# Mutational analysis of an antibody Fv designed against an EthD domain-containing protein

A helix-borne tryptophan is the landmark of the site examined here, on an EthD domain-containing protein from the fungal group leotiomyceta. The site combines nonpolar residues from helices and strands with several glutamines and lysines. All structures and outcomes below are computed predictions, and none has been measured.

Target sequence: MATVILQYPVGHDFDIEYYVKTHLPIADKVWGPEGLKSWEVIKLGGESPYQIYTVLKWESAAAFQKAAVSEGAKVVQDDVKNFTTAAPVLVFGEAVGAS

Starting Fv: VH: EVQLVESGGGLVKPGGSLRLSCAASGFTFSDYPMHWVRQTPEKRLEWVATIWPGIDEKYFPDSVKGRFTISRDNAKNSLYLQMNSLRAEDTAVYYCARSEIEETTGLYIDMEVWGQGTTVTVSS VL: DIVMTQTPLSLSVTPGQPASISCKSSQRLLSVFGITFLNWYLQKPGQSPQLLIYYASNRASGVPDRFSGSGSGTDFTLKISRVEAEDVGVYYCMQSVRIPKTFGGGTKVEIK

In silico complex, binder last:
């Protein structure tokens, strides 16, 4: 399992309802067959420089890497304008413990 | 040190076939996407083929699709390009290339390492 | 196919002077996850291409800080703040956002 975290900075409009109810289902349809296993959206508060974290779990690092440049990625990227002007800051990792 | 060494280039007549090889060293070959890129006599660079690690999914531009095949032998750390039904337009220096994995993003840095090239000439 | 157009085709530069090379794509180079897969390469005389810049603006390992990349969407620029003799060669941009992966036509940089 590979973990991808998308960190959306503050200072941009962000339509959370559209993101969760429309955008993530689009991404799930496109990338589910390519190895996307789950997604979680976290609304951050306080003085964080980020307003939204999206945690994506992928079957493998290779699945993620291939999905990012697949033909389906265009469909997901073209939808971004419908919920935000922010560009996310991407970090990649592996879970080393969970309950 | 990462190294890529191409071989198998030569002179071939139109309609002929040729197999290029790329010997890889200095990295875990099976983990990386590998590519062939050619440089025409006019010095234009053209992507020719990609093979992904794992299930060896393969991609080609329309100009070579159906004529060229890319393959890898992970036990020998070797990449191959089988070229069939060769045309004069296929005359080029053929480079083998590897994408790197960028640690922070987990995404590829495409064609980060290149070999020295092998020359293919297709003429009567 | 995404067409990558480089200008100028060639550039003669006095040593120590800046240089700027443009790369324009026929379609917006949209990137998933905030990453634009746009690279710059230098091919020195008699050598294979070598990576200078990846993700539009990140310098590859060992590349001097006089090289910088910028741009987004359809318009990308490579700048050399002070051209040196070893910077002579042909510069190529490449997109790998879409299949087929495509290169610009090249910009030859010479010292005058």
């Amino acid at each position: 399992m590979a973990t991808v975290i998308l960190q959306y900075p503050v200072g941009h409009d962000f339509d959370i309802e559209y993101y969760v109810k429309t955008h993530l289902p689009i991404a799930d349809k496109v990338w589910g067959p390519e190895g996307l296993k789950s997604w979680e959206v976290i609304k951050l508060g306080g003085e964080s420089p980020y307003q939204i974290y999206t945690v994506l779990k992928w079957e493998s690092a290779a699945a993620f890497q291939k999905a990012a440049v697949s033909e389906g990625a265009k469909v997901v990227q073209d939808d971004v304008k419908n919920f935000t002007t922010a560009a996310p800051v991407l970090v990649f990792g592996e879970a080393v413990g969970a309950s | 040190e990462v190294q890529l060494v191409e071989s198998g280039g030569g002179l071939v007549k139109p309609g002929g076939s040729l197999r290029l090889s790329c010997a890889a060293s200095g990295f875990t070959f099976s983990d990386y996407p590998m590519h062939w890129v050619r440089q025409t006599p006019e010095k234009r660079l053209e992507w020719v083929a990609t093979i992904w690690p794992g299930i060896d999914e393969k991609y080609f531009p329309d100009s070579v699709k159906g004529r060229f095949t890319i393959s890898r032998d992970n036990a020998k750390n070797s990449l191959y390009l089988q070229m069939n039904s060769l045309r004069a337009e296929d005359t080029a220096v053929y480079y083998c290339a590897r994408s790197e994995i960028e640690e922070t993003t987990g995404l590829y840095i495409d064609m980060e390492v290149w070999g020295q090239g092998t020359t293919v000439t297709v003429s009567s | 196919d995404i067409v990558m157009t480089q200008t100028p085709l060639s550039l003669s530069v006095t040593p120590g002077q800046p240089a700027s090379i443009s790369c324009k794509s026929s379609q917006r180079l949209l990137s998933v996850f905030g990453i634009t897969f746009l690279n710059w390469y230098l091919q020195k005389p008699g050598q294979s291409p070598q990576l200078l810049i990846y993700y539009a603006s990140n310098r590859a390992s060992g590349v001097p800080d006089r090289f910088s990349g910028s741009g987004s969407g359809t318009d990308f620029t490579l700048k050399i703040s002070r051209v040196e003799a070893e910077d002579v060669g042909v510069y190529y941009c490449m997109q790998s956002v879409r299949i087929p992966k495509t290169f610009g036509g090249g910009t030859k940089v010479e010292i005058k």

Binder residues carry the prefix H: (heavy chain) or L: (light chain), and target residues have none. Numbering is sequential along each chain. Each mutant is made from, and compared with, the current lead, which is initially the starting Fv.

## L:Phe33→Gln

With the current lead as the baseline, L:Phe33→Gln sharply lowers predicted affinity. This CDR-L1 phenylalanine rests against Leu6, Trp31, Phe64, Ala68 and Leu90, whereas the mutant cannot be placed reliably on the target. A polar amide is probably a poor substitute for an aromatic ring in so hydrophobic a pocket.

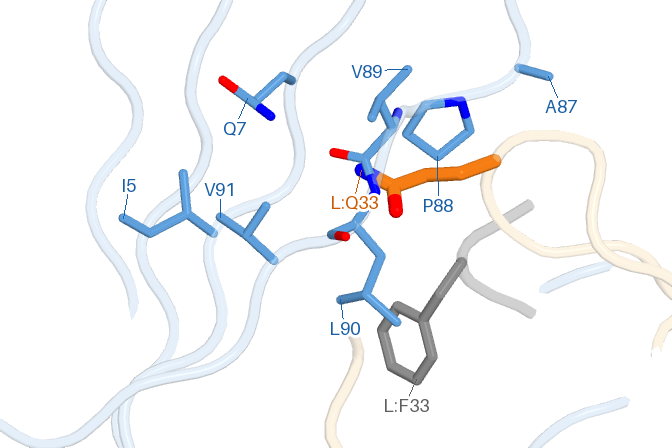
L:Phe33→Gln laid onto the earlier design's pose, with the old side chain in gray, the new one in orange and target residues, including Pro88, Val89 and Leu90, in blue. These views use one predicted model apiece and draw its polar contacts as dashes; a bond that most other predictions lack is treated as absent in the text.

## H:Tyr108→Arg/L:Ser31→Asp

The H:Tyr108→Arg/L:Ser31→Asp mutant is predicted to engage the target far less strongly than the current lead. In CDR-H3, the tyrosine lies against Gln65 and hydrogen-bonds to it, while arginine contacts Val69 instead. In CDR-L1, the serine's backbone hydrogen bond to Gln77 gives way to a glancing contact. Either loss could contribute.

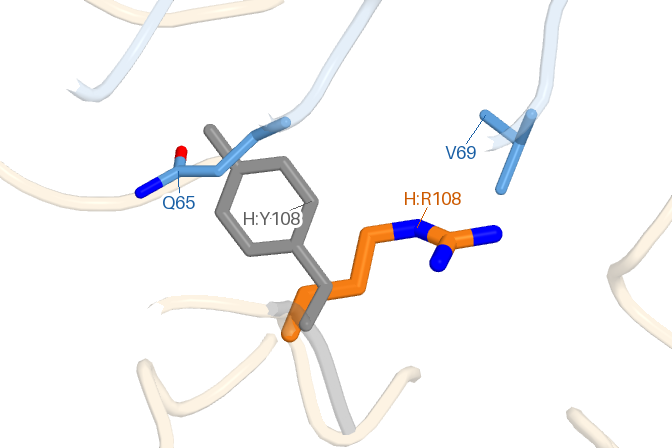
H:Tyr108→Arg with Gln65 and Val69.

## H:Trp52→Glu

Relative to the current lead, H:Trp52→Glu leaves the modelled association about the same and is not kept. The CDR-H2 tryptophan covers Gln65, Lys66 and Val69, whereas glutamate finds no lasting partner. L:Val32 gains contact with Val76 and Gln77 as L:Leu30 and L:Ser31 lose their interactions with Gln77. Despite its bulk, the tryptophan appears dispensable.

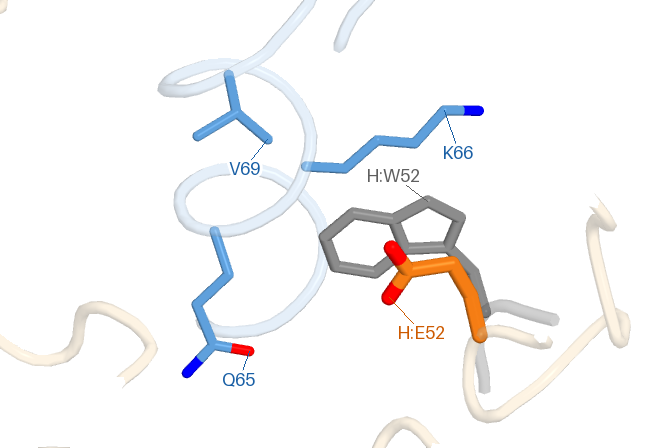
H:Trp52→Glu with Gln65, Lys66 and Val69.

## H:Thr105→Val/L:Gly34→Lys

H:Thr105→Val/L:Gly34→Lys seems to hurt predicted binding severely. In the current lead, the CDR-H3 threonine contacts Leu90 and the CDR-L1 glycine grazes Pro88. The mutant has no dependable bound arrangement. A long, charged side chain next to L:Phe33 may disturb that loop, but the mutations cannot be judged separately.

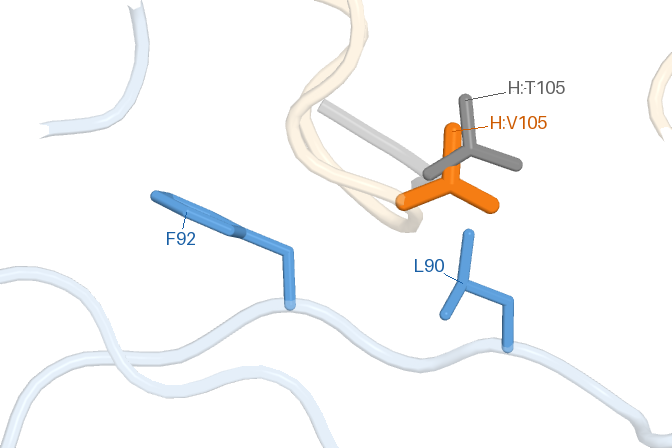
H:Thr105→Val with Leu90 and Phe92.

## H:Thr104→Val/L:Phe33→Met

What H:Thr104→Val/L:Phe33→Met does to computed binding is weaken it greatly. H:Thr104 normally forms a main-chain hydrogen bond with the backbone of Phe92, and L:Phe33 occupies the hydrophobic pocket. The mutant's placement is too uncertain to assign contacts. Together with the glutamine result, this suggests that the pocket prefers a rigid ring, although the valine may share responsibility.

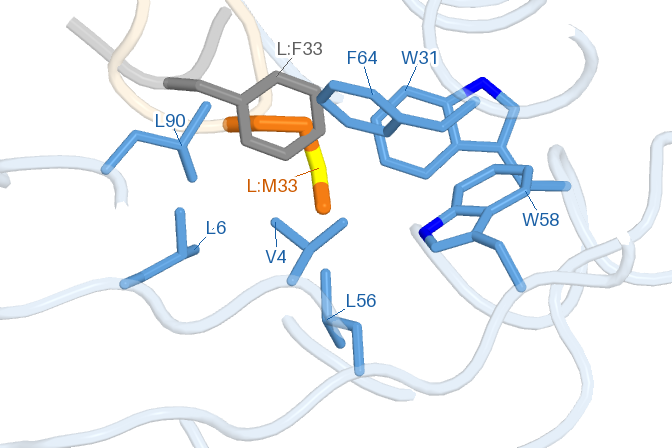
L:Phe33→Met with pocket residues including Leu6, Trp31, Phe64 and Leu90.

## H:Asp110→Gly

As a result of H:Asp110→Gly, predicted affinity increases, and this mutant becomes the current lead. Neither residue at this CDR-H3 position makes steady contact with the target. Elsewhere, H:Glu57 and H:Tyr59 gain packing against Lys66, and H:Leu107 against Gln65, while L:Leu30 and L:Ser31 lose interactions with Gln77. Removing a charge or freeing the backbone may let the loop settle more favorably.

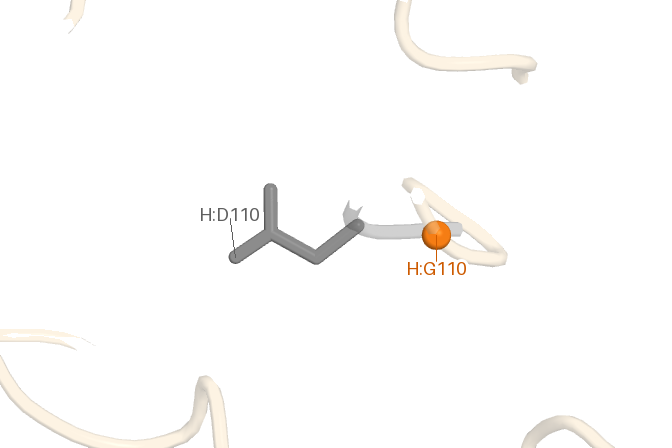
H:Asp110→Gly, with no target residue near enough to draw.

## H:Glu57→Asp/H:Ile101→Leu

Against the current lead, H:Glu57→Asp/H:Ile101→Leu raises predicted affinity, and both mutations are carried forward. The shorter CDR-H2 acid retains the salt bridge to Lys66, although it and H:Tyr59 no longer pack against that lysine. In CDR-H3, leucine only brushes Gln65, as isoleucine does. The contacts do not explain the gain, and neither mutation can be credited alone.

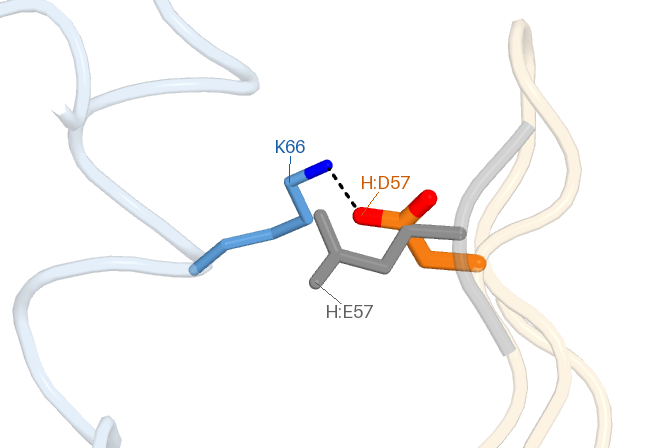
H:Glu57→Asp with Lys66.

## L:Ser31→Glu/L:Val32→Phe

The L:Ser31→Glu/L:Val32→Phe mutant is expected to engage the target less strongly than the current lead. L:Val32 by now nestles among Trp31, Val76, Gln77 and Val80. Phenylalanine keeps Trp31 but turns toward Phe64, Ala67 and Ala68, while the glutamate only skims Gln77 and Ala87. L:Phe33 exchanges Ala68 for Leu56 and Leu90, H:Leu107 loses Leu90, and L:Leu30 loses a backbone hydrogen bond to Gln77. A second ring may crowd the pocket, though the added charge could also matter.

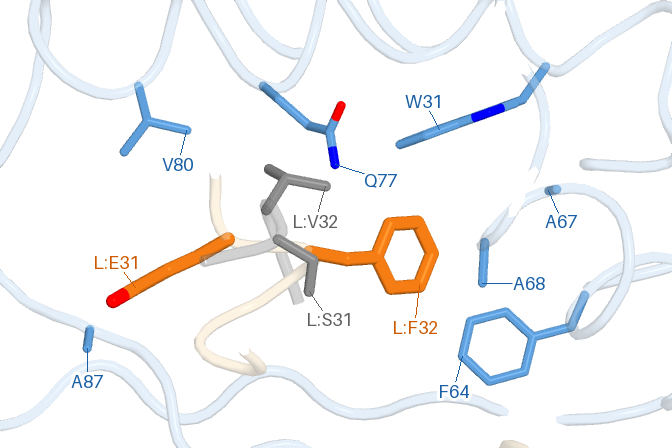
L:Ser31→Glu/L:Val32→Phe with target residues including Trp31, Phe64, Ala68 and Gln77.

## H:Gly106→Glu

Relative to the current lead, H:Gly106→Glu weakens the modelled association. This CDR-H3 position keeps its backbone hydrogen bond to Gln65, and the new side chain reaches Phe92. Leu90 gains contact with L:Phe33 but loses H:Leu107 and L:Ile35. A carboxylate beside this nonpolar surface probably pays a desolvation cost.

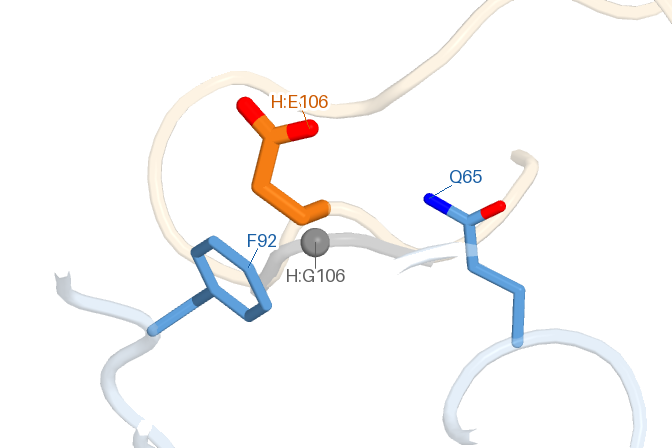
H:Gly106→Glu with Gln65 and Phe92.

## L:Pro100→Lys

L:Pro100→Lys seems to help predicted binding and joins the current lead. Neither residue holds a target contact from this CDR-L3 position. However, neighboring L:Ile99 now rests on Val69 and forms a backbone-to-backbone hydrogen bond with it. L:Arg98 no longer holds its charge close to that of Lys74, and L:Phe33 gains contact with Leu90. Lifting proline's backbone constraint plausibly allows these adjustments.

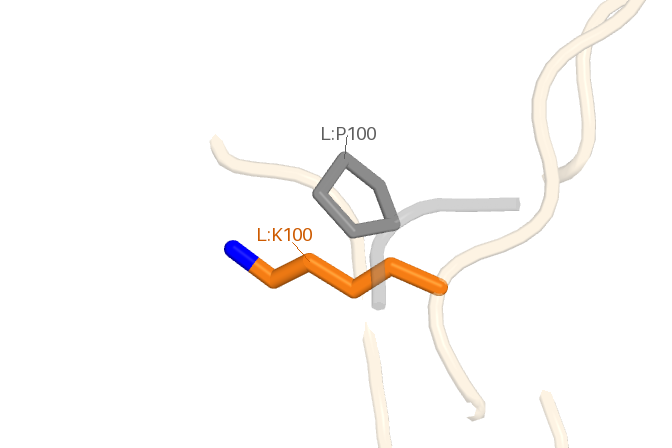
L:Pro100→Lys, with no target residue within drawing range.

## L:Ser96→Asp

The computed effect of L:Ser96→Asp is to weaken binding. Both residues make only marginal contact with Val69 from CDR-L3. L:Arg98 gains a salt bridge to Glu71, and the backbone hydrogen bond to Gln77 passes from L:Leu30 to L:Val32. These changes do not readily explain the decline, and they show that a new salt bridge need not improve a design.

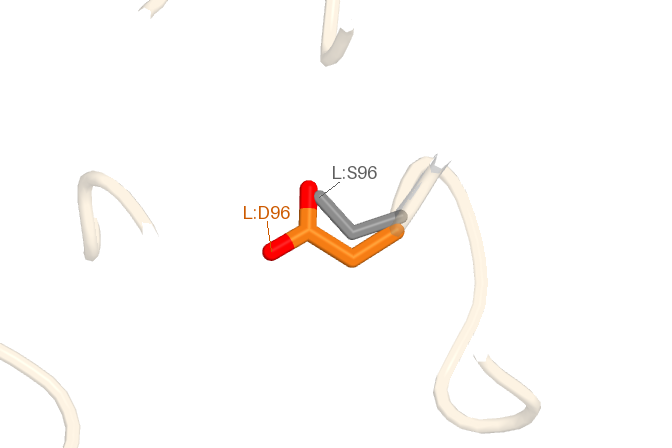
L:Ser96→Asp, with no target residue close enough to show.

## L:Arg98→Trp

With L:Arg98→Trp, predicted affinity decreases. Both side chains lie along Glu71, Ala73 and Lys74, but the mutant loses the L:Leu30 backbone hydrogen bond to Gln77. This charged helical surface may suit a flexible, polar CDR-L3 residue better than a rigid indole.

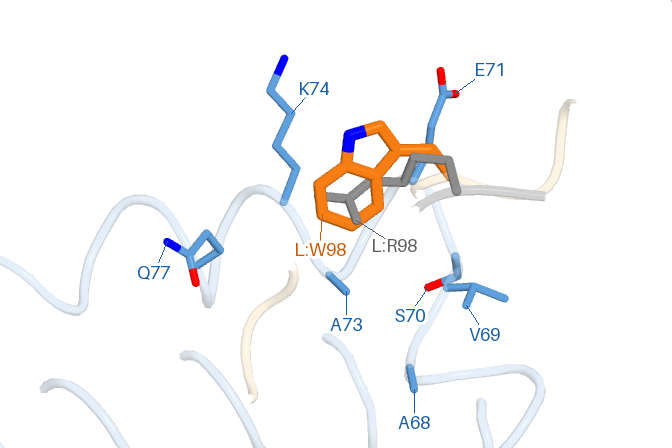
L:Arg98→Trp with target residues including Glu71, Ala73, Lys74 and Gln77.

## H:Tyr108→Ile

With the current lead as the baseline, H:Tyr108→Ile lowers predicted affinity. Isoleucine still touches Gln65 but lacks the hydrogen bond. H:Leu107 also loses Gln65, L:Phe33 loses Val4, and L:Ile35 loses Leu90. The earlier arginine likewise lacks this bond, so tyrosine's combination of ring and hydroxyl probably matters.

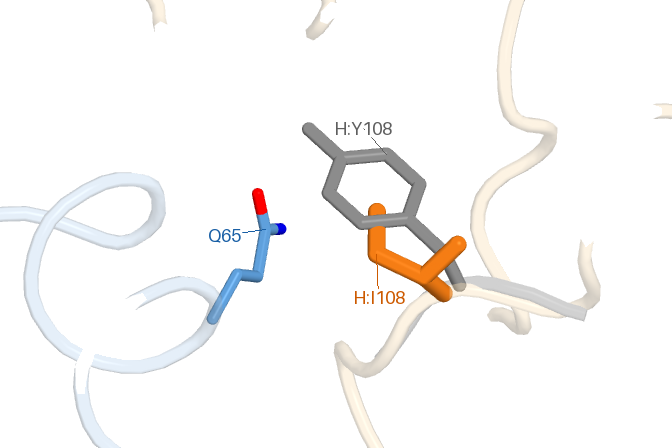
H:Tyr108→Ile with Gln65.

## H:Trp52→Tyr

The H:Trp52→Tyr mutant is predicted to engage the target about as strongly as the current lead, which is retained. Tryptophan leans on Gln65 and Lys66, whereas tyrosine makes no persistent contact. As with glutamate, giving up this packing appears to cost little.

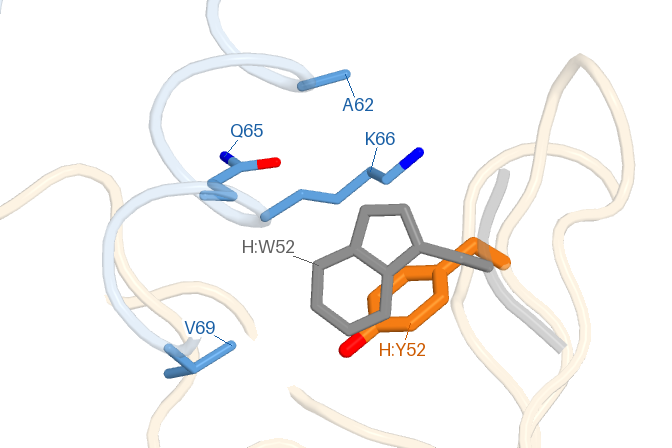
H:Trp52→Tyr with Ala62, Gln65, Lys66 and Val69.

## H:Gly106→Ile

Relative to the current lead, H:Gly106→Ile does not appreciably alter the modelled association and is not adopted. Isoleucine preserves the backbone bond to Gln65 and adds packing against Ala61, Phe64 and Phe92. Losses elsewhere may offset this: H:Thr104 gives up its bond to Phe92, L:Phe33 leaves Val4, and L:Ile35 leaves Leu90. The contrast with glutamate suggests that this position tolerates bulk better than negative charge.

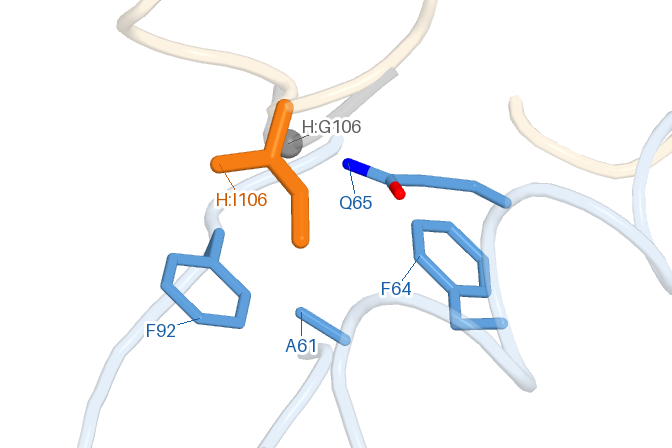
H:Gly106→Ile with Ala61, Phe64, Gln65 and Phe92.

## H:Glu57→Asp/H:Ile101→Leu/H:Asp110→Gly/L:Pro100→Lys

The best design overall carries these four mutations. It has a confidently modelled interface and is predicted to bind far better than the starting Fv.

Final Fv: VH: EVQLVESGGGLVKPGGSLRLSCAASGFTFSDYPMHWVRQTPEKRLEWVATIWPGIDDKYFPDSVKGRFTISRDNAKNSLYLQMNSLRAEDTAVYYCARSELEETTGLYIGMEVWGQGTTVTVSS VL: DIVMTQTPLSLSVTPGQPASISCKSSQRLLSVFGITFLNWYLQKPGQSPQLLIYYASNRASGVPDRFSGSGSGTDFTLKISRVEAEDVGVYYCMQSVRIKKTFGGGTKVEIK

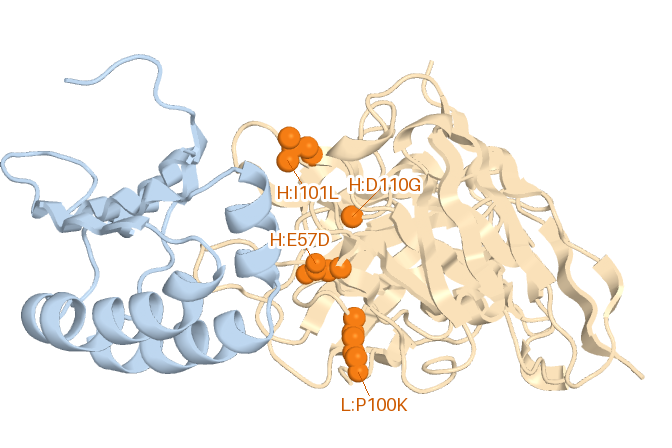
The whole final complex, with the target in pale blue, the binder in pale orange and side chains that differ from the start as orange spheres.

## What the target wants from a binder

The predictions favor an aromatic ring at L:Phe33, seated in the pocket around Trp31 and Phe64, with a compact nonpolar neighbor at L:Val32. H:Thr105, H:Leu107 and L:Ile35 cover Leu90. Around this core, the favored design hydrogen-bonds to Gln65 through H:Tyr108 and the H:Gly106 backbone, pairs the acid H:Asp57 with Lys66, and lays the polar L:Arg98 along the charged helix. The backbones of H:Thr104, L:Leu30 and L:Ile99 bond to Phe92, Gln77 and Val69, respectively.

Positions outside the interface also count: the predictions prefer H:Gly110 and L:Lys100, probably for their effects on loop shape, whereas the contacting H:Trp52 is replaceable. They disfavor a polar substitute for L:Phe33, acids in place of H:Gly106 or L:Ser96, tryptophan in place of L:Arg98, and loss of the H:Tyr108 hydrogen bond. Added bulk or charge beside L:Phe33 also looks unfavorable, although that evidence comes only from double mutants.